Target, a DUF952 domain-containing protein: MRILKFKSKMLLLALSGILLMACSFDREENMNKQVYKILTISEWTEAKALGEIETALDRNDGFIHLSTAQQLAGTLAFYFKDFDSLILLQINTQDFKDEIIFEKAVPAGDRSGEFPHLYGILKVEMIKNKWEIKRDAFSLPNEIILEAENNL

Starting minibinder: QKKLEYDTPEDRRNLARLMDMVVALAGDNRGDREKLKATAKAYVVGEGYSADDAHAVYAKAHYQLLKEGRIQ

Predicted starting complex, target first:
């Protein structure tokens, strides 16, 4: 009887601990681990010279515009369709977890989701990975791009 | 509960007011990110906003101070 009661208490404590870890694990898994910046070649050249990444649009709007991986196709299609080569930068979200705020675009336009906005200084040394990307594929219809963005 | 909005000039003025009050209440501590965060949470939640909205006010206020050269 006494040994069985002790084992039941240990089981209940273990279940509570597992439940708490599961809740924490679920929240952590729902976070985007990386966010992305698209630059023109000239913007990247300037950023390297200055050591910091801030486009004219970022200065005008008062934050660094970023995209999630799921949002990249839309960002390219809506804002970069006239470019054949671009720079894609990957940023670790954990390095800016306190300064990245997901917000609706203002004005909203056709894209209705929330976008990562960085309220902080983005130094070139903080870039995790970089690619030169080239236009080399079929374009998806905009409604499919928007569907993918909103299916989160 | 109130919701932080950005759509109208009045919404943006209200955001500016919240940011200014957080900076004023932080005083000499405004360059300490953790103290500025705590100040924003206490004040902005006390004004009836969510903790997430309070964090957004903190992040915007901190970045404004950086861009203005008022902290490092």
């Amino acid at each position: 009887m006494r040994i069985l009661k002790f084992k039941s208490k240990m089981l209940l404590l273990a279940l509570s601990g597992i439940l708490l870890m599961a809740c924490s694990f679920d929240r952590e898994e729902n976070m985007n681990k990386q966010v992305y910046k698209i630059l023109t070649i000239s913007e990247w050249t300037e950023a390297k010279a200055l050591g910091e990444i801030e486009t004219a649009l970022d200065r005008n709007d008062g934050f660094i515009h970023l995209s999630t991986a799921q949002q990249l196709a839309g960002t390219l299609a809506f804002y970069f369709k006239d470019f054949d080569s671009l720079i894609l930068l990957q940023i670790n979200t954990q390095d800016f977890k306190d300064e990245i705020i997901f917000e609706k675009a203002v004005p909203a336009g056709d894209r209705s989701g929330e976008f990562p906005h960085l309220y902080g200084i983005l130094k070139v040394e903080m870039i995790k990975n970089k690619w030169e990307i080239k236009r080399d594929a079929f374009s998806l219809p905009n409604e499919i791009i928007l569907e993918a963005e909103n299916n989160l | 509960q109130k919701k932080l909005e950005y759509d109208t000039p009045e919404d943006r003025r209200n955001l500016a007011r919240l940011m200014d009050m957080v900076v004023a209440l932080a005083g000499d501590n405004r360059g300490d990110r953790e103290k500025l965060k705590a100040t924003a949470k206490a004040y902005v939640v006390g004004e009836g906003y969510s903790a997430d909205d309070a964090h957004a006010v903190y992040a915007k206020a901190h970045y404004q101070l950086l861009k203005e050269g008022r902290i490092q």

All structures and binding effects described here were computed, and none has been tested by experiment.

## K60F

The binder mutation K60F was predicted to diminish binding sharply. In the starting design, K60 on helix 3 formed a salt bridge with target E103 and lay against target Y119, to which it also hydrogen-bonded. Phenylalanine offers neither a charge nor a hydrogen-bond donor, which probably explains the loss, although the mutant could not be placed reliably on the target. The starting sequence remained the working design.

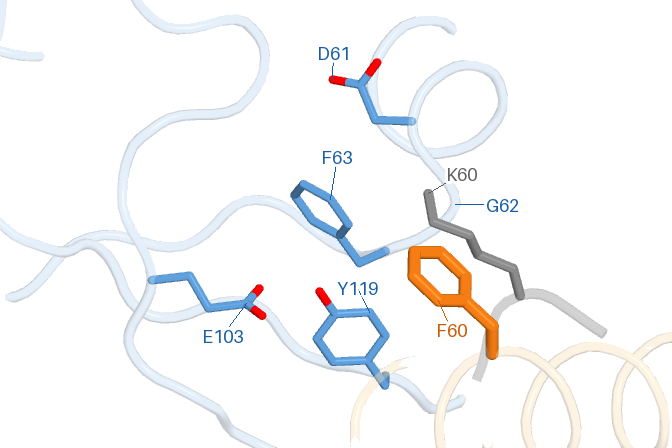
K60F, with the old side chain in gray, the new one in orange and target residues, including E103 and Y119, in blue. Only one of the repeated predictions is pictured each time, with dashes for its possible hydrogen bonds; some don't hold up in repeat predictions, and the text doesn't count them.

## K37L/K67R

Predicted binding was greatly diminished by K37L/K67R, and the mutant was discarded. On binder helix 2, K37 had paired with target D98, whereas the uncharged leucine made no lasting contact. On helix 3, R67 traded the lysine's salt bridge with target E54 for a hydrogen bond to the backbone of target R59. Either lost charge pair could have contributed.

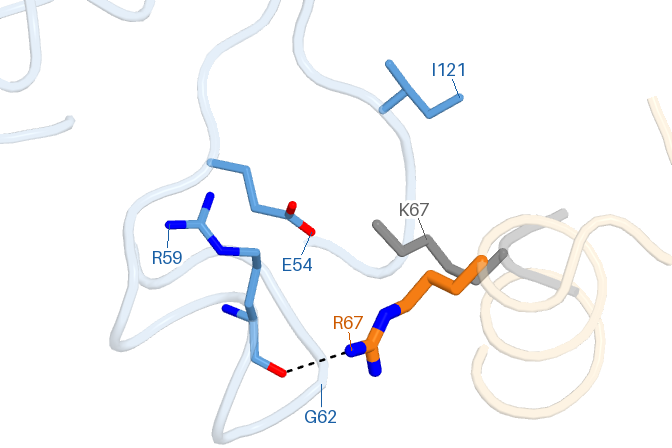
K67R in the double mutant, near target E54 and R59.

## R33D

R33D, on binder helix 2, was predicted to diminish binding and was not kept. The arginine's salt bridge with target E99 disappeared, the aspartate found no stable partner, and the binder shifted on the target. A negative side chain is probably a poor match for this acidic patch.

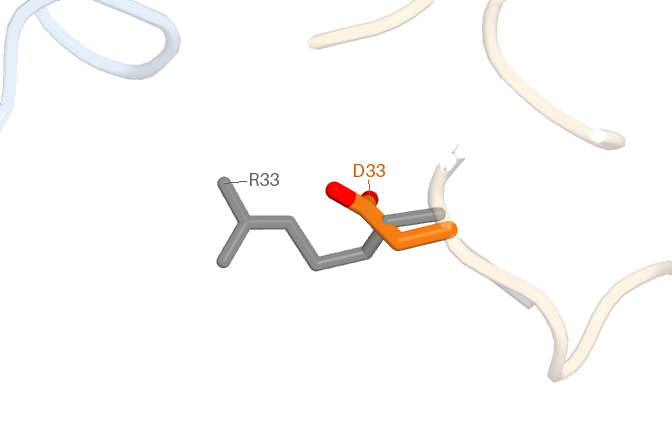
R33D, with the old binder superimposed on the new pose and no target residue near enough to be drawn.

## R33H/K60E/Y63W

The triple mutant R33H/K60E/Y63W showed greatly diminished binding in the prediction and was set aside. It replaced the binder's positive partners for target E99 and E103 with a mostly neutral histidine and a negative glutamate. It also enlarged Y63 on helix 3, which had rested against target G62, Y119 and G120. No dependable complex emerged, so the effects of charge and bulk could not be separated.

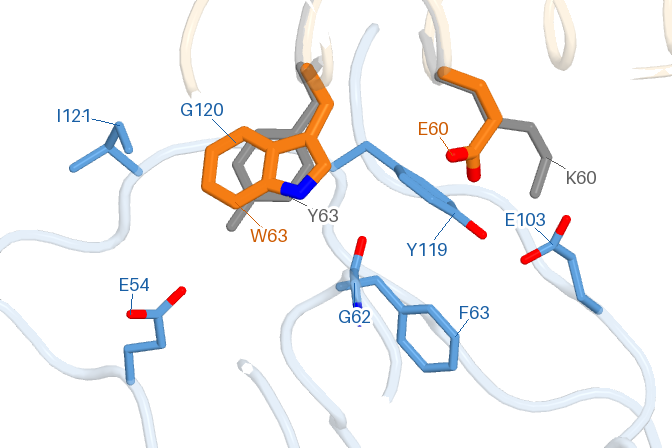
Y63W and K60E superimposed on the earlier design's pose, with target G62, E103, Y119 and G120.

## Y6N/R30I/K60N

Together, Y6N/R30I/K60N were predicted to diminish binding severely, and none was retained. Binder loop residue Y6 had touched and hydrogen-bonded to target E103, while R30, also in a loop, had no persistent contact. Shortening both Y6 and K60 to asparagine plausibly deprived target E103 of its partners, but the mutant's position was too uncertain to confirm this.

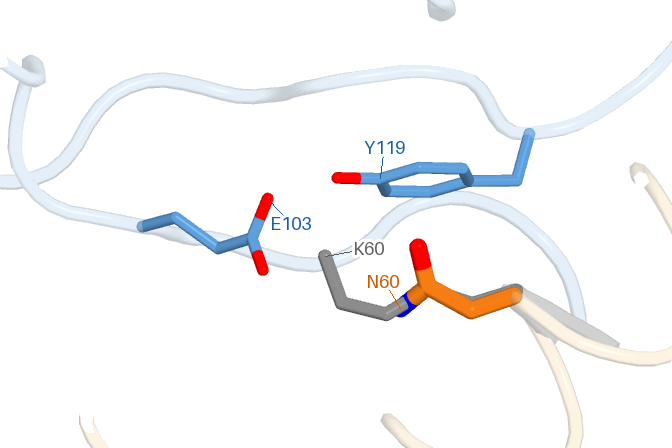
K60N overlaid on the earlier design's pose, beside target E103 and Y119.

## D7E/A59S/K67S

Modeled binding diminished steeply with D7E/A59S/K67S, leaving the working design unchanged. Binder loop residue D7 had no regular partner, but on helix 3, A59 sat against target I101 and K67 paired with target E54. The serines added polarity at a hydrophobic contact and removed a positive charge. Either could have mattered, and no reliable bound structure was available to distinguish them.

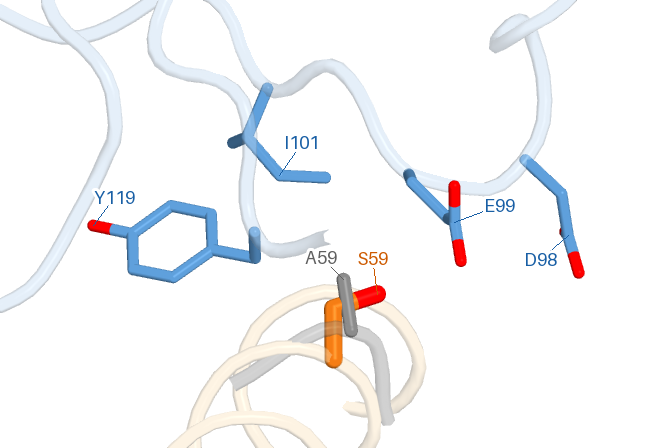
A59S among target D98, E99, I101 and Y119.

## K67R

Alone, K67R was predicted to leave binding essentially unchanged, and it was not adopted. The arginine preserved the salt bridge with target E54 and added a hydrogen bond to the backbone of target R59, without evident benefit. This tolerance suggested that the earlier K37L/K67R loss arose from K37L, either alone or in combination.

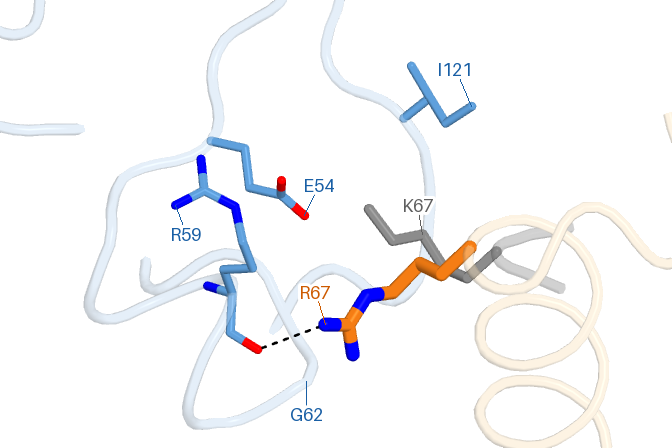
K67R as a single mutation, near target E54 and R59.

## H55F/K60Q/K67R

H55F/K60Q/K67R was expected to diminish binding markedly and was dropped. On binder helix 3, H55 had leaned on target D98 and hydrogen-bonded to its backbone, a bond that a phenylalanine side chain cannot make. Glutamine at position 60 removed the charge facing target E103. The new contacts could not be established, but because K67R alone was tolerated, the other two mutations were the likelier causes.

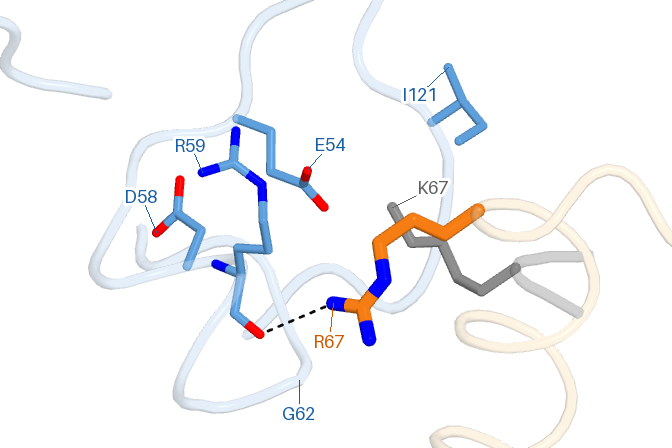
K67R in the triple mutant, with target E54, D58 and R59.

## K37T

K37T diminished predicted binding and was not carried forward. Like leucine before it, threonine lost the salt bridge with target D98 and formed nothing durable in its place. That both a hydrophobic and a small polar residue failed to engage suggested that binder position 37 needs the reach and charge of lysine.

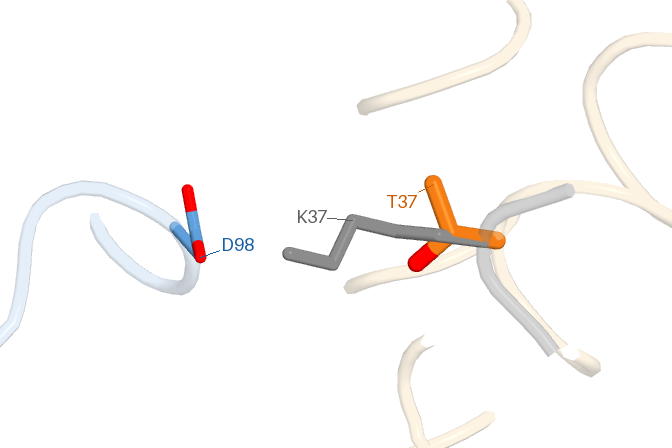
K37T beside target D98.

## N14D/R33K

N14D/R33K was predicted to boost binding and became the working design. Binder K33 maintained the salt bridge that arginine had made with target E99, while position 14 on helix 1 had no sustained target contact before or after. The result was consistent with a preference for positive charge at position 33, but the contacts did not explain the gain, and neither mutation could be credited alone.

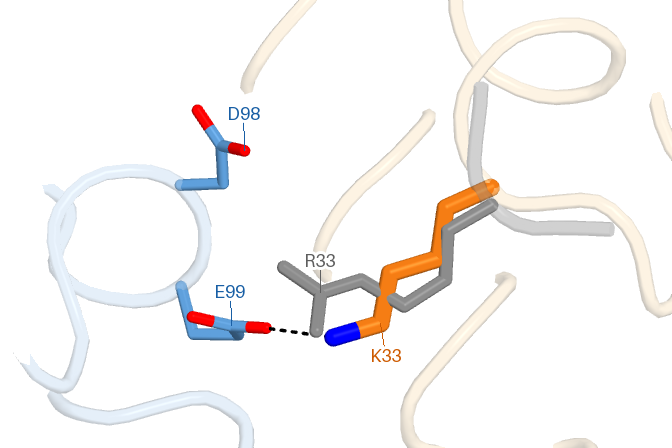
R33K near target D98 and E99.

## E47Q/D52K/H62R

Computed binding was boosted by E47Q/D52K/H62R, and all three mutations entered the working design. None of the original residues had consistently contacted the target. On binder helix 3, K52 now formed a salt bridge with target E114 and R62 another with target E99, while Q47 on helix 2 remained unengaged. Each mutation also made the binder's net charge more positive, which may suit this acidic surface, although their separate contributions were unresolved.

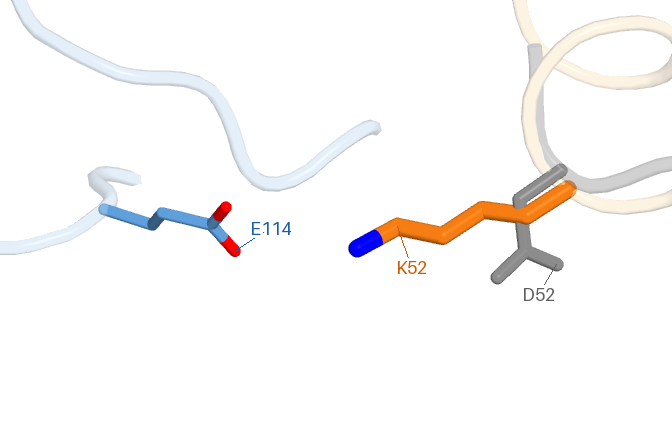
D52K beside target E114.

## H55K

H55K was predicted to boost binding and was added to the working design. The lysine gave up the histidine's hydrogen bond to the backbone of target D98 but lay against both D98 and I101 of the target. Its long hydrocarbon stem and charged tip may suit a site where hydrophobic and acidic residues adjoin.

Elsewhere, binder K37 and Y58 settled against target D98, Y58 gained a hydrogen bond to target E99, and binder E34 no longer sat near the like charge of target D98. These adjustments apparently outweighed the loss of Y6 packing against target E103 and of the R62 salt bridge with target E99.

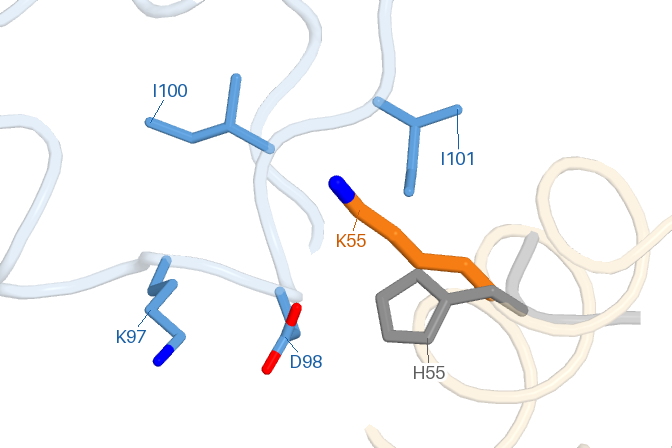
H55K with target K97, D98, I100 and I101.

## K55M/Y63L/K67N

With K55M/Y63L/K67N, binding was predicted to diminish greatly, so the working design stood. The mutations removed positive charges near target D98 and E54. They also eliminated the ring of binder Y63, which covered target G62, Y119 and G120, and its hydroxyl, which by now hydrogen-bonded to target E54. Loss of the polar partners for E54 may have contributed, but the mutant had no well-defined placement.

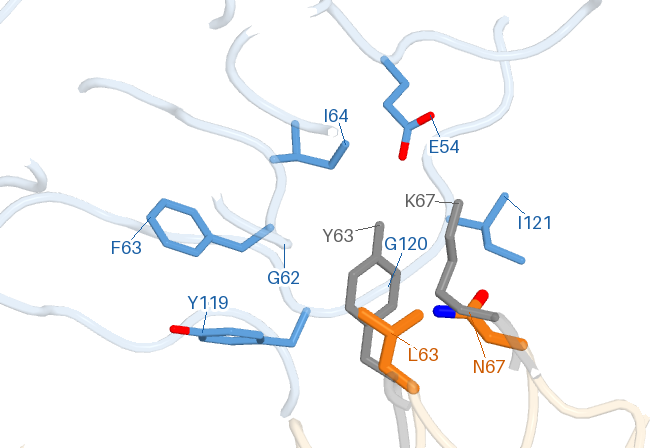
Y63L and K67N near target E54, G62, Y119 and G120.

## A59S/Y63F

A59S/Y63F strongly diminished modeled binding and was rejected. Binder S59 hydrogen-bonded to the backbone of target D98 and still touched target I101, but lost the alanine's contacts with target E99 and Y119. F63, lacking a hydroxyl, lost the bond to target E54 as well as the contact with target G62.

Binder Y58 also disengaged from target D98 and E99. Salt bridges from D7 to target K104 and from R62 to target E99, with renewed Y6 packing against target E103, did not compensate. The fit of helix 3 thus seemed sensitive to small changes, though neither mutation was tested alone.

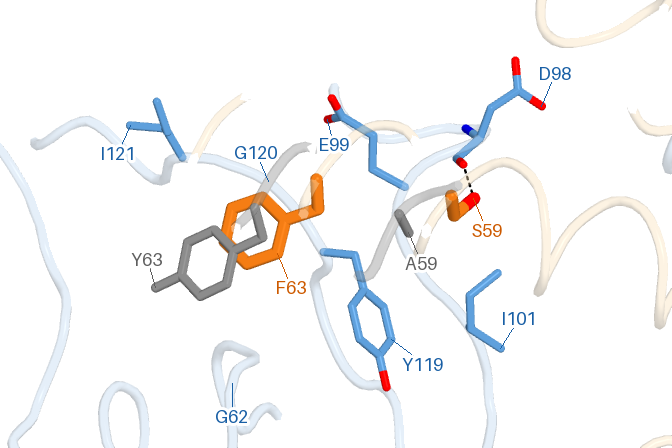
Y63F and A59S with target G62, D98, E99, I101 and Y119.

## K55D

Reversing a charge with K55D was predicted to diminish binding, and the lysine was retained. The short aspartate only grazed target I101 and no longer rested on target D98, whose negative charge may have repelled it. Target E99 regained its salt bridge with binder R62 but lost its interactions with binder K33 and Y58.

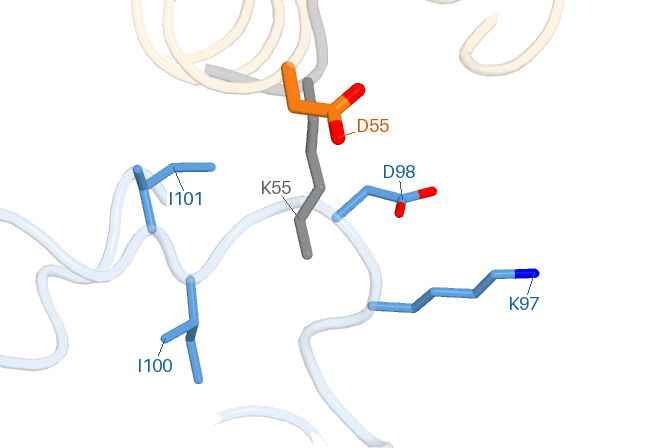
K55D near target D98 and I101.

## Y58W/R62P/Y63D

The prediction for Y58W/R62P/Y63D was severely diminished binding, and the mutant was abandoned. Binder Y58 had fitted against target D98 and E99, whereas R62 only brushed the latter. Tryptophan may have been too bulky, proline may have distorted helix 3, and aspartate replaced the Y63 ring with a negative charge near target E54. Without a trustworthy model of the complex, these explanations remained conjectures.

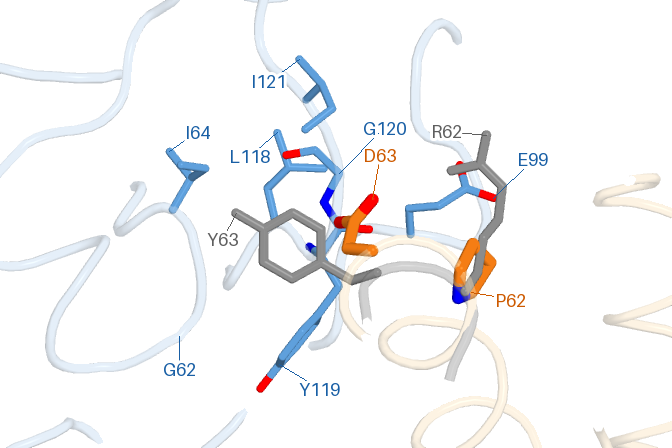
Y63D and R62P placed on the earlier design's pose, with target G62, E99, Y119 and G120.

## K60R

K60R was predicted to diminish binding sharply and was not kept. Like lysine, arginine formed the salt bridge with target E103 and both touched and hydrogen-bonded to target Y119, so the local contacts did not explain the result. Elsewhere, binder Y6 gained packing against target E103, but target E99 lost its salt bridge with K33 and its packing with Y58 and A59. The larger charged group may have disturbed the fit farther along the interface.

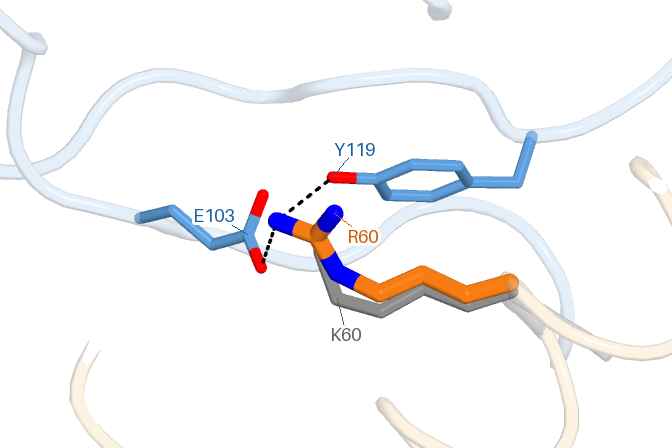
K60R beside target E103 and Y119.

## M21A/K33R/K52D

Predicted binding stayed about the same with M21A/K33R/K52D, and the working design was left as it was. Binder position 21 on helix 1 had no persistent target contact in either form, R33 kept the salt bridge with target E99, and D52 lost the one with target E114. Unless the mutations offset each other, position 33 accepted either basic residue and the E114 pairing contributed little.

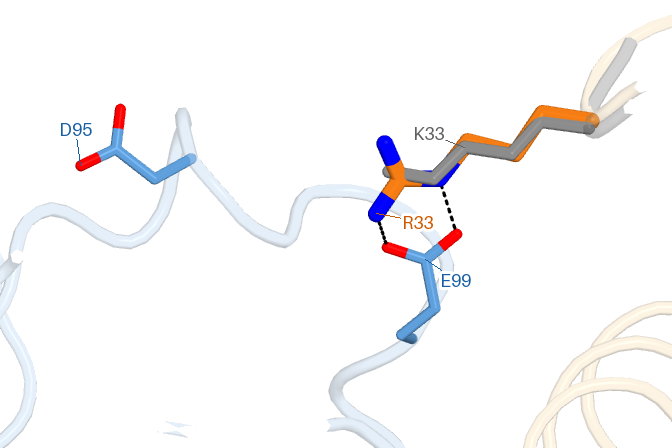
K33R near target D95 and E99.

## K60I

K60I greatly diminished computed binding and was discarded. Isoleucine still touched target Y119 but could neither hydrogen-bond to it nor pair with target E103, and binder E34 again approached the like charge of target D98. Added Y6 packing against target E103 and a K52 hydrogen bond to the backbone of target F102 did not make up the difference. Hydrophobic contact alone appeared insufficient at position 60.

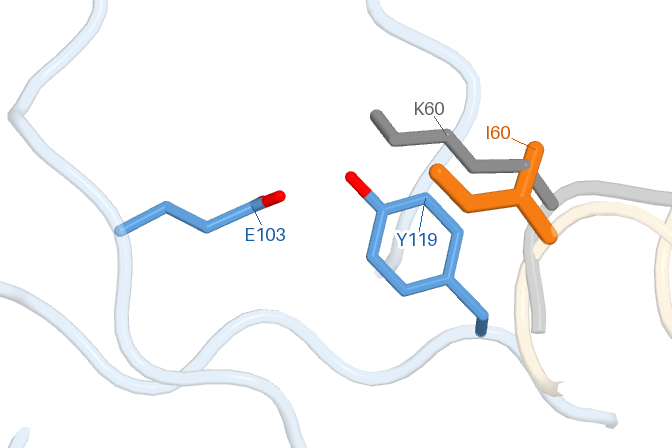
K60I beside target E103 and Y119.

## Final design

The best design carried N14D/R33K/E47Q/D52K/H55K/H62R. Together these mutations were predicted to boost binding greatly over the start, and the interface was modeled with confidence.

Final minibinder: QKKLEYDTPEDRRDLARLMDMVVALAGDNRGDKEKLKATAKAYVVGQGYSAKDAKAVYAKARYQLLKEGRIQ

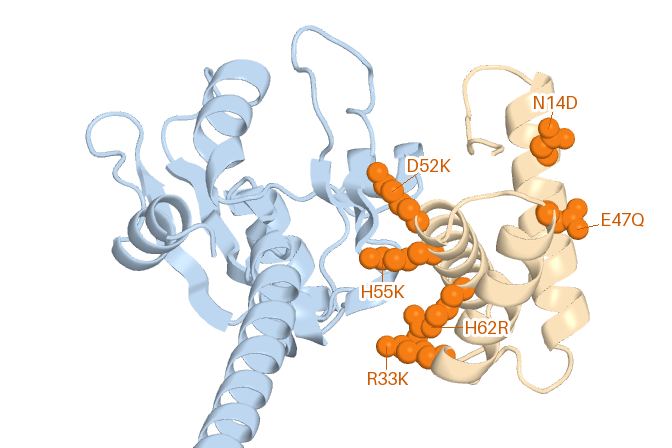
The final complex, with the target in pale blue, the binder in pale orange and side chains that differ from the start as orange spheres.

The predictions favored a binder that met the target's acidic residues with positive side chains: lysine at position 37 for target D98, and lysine or arginine at 33 and 67 for target E99 and E54, respectively. Position 60, facing target E103 and Y119, appeared to need both the charge and the shape of lysine, since even arginine was poorly tolerated. Lysine was also preferred at 55, against target D98 and I101, whereas the salt bridges from 52 and 62 seemed dispensable.

Among these charges, the favored helix 3 fitted closely, with Y58 against target D98 and E99, the small A59 against target E99, I101 and Y119, and Y63 over target G62, Y119 and G120 while bonding to target E54. The evidence for these three positions came only from combined mutations. The predictions argued against replacing K60, placing acidic residues at 33 or 55, removing the charge at 37, or disturbing the alanine and tyrosines on the binding face of helix 3.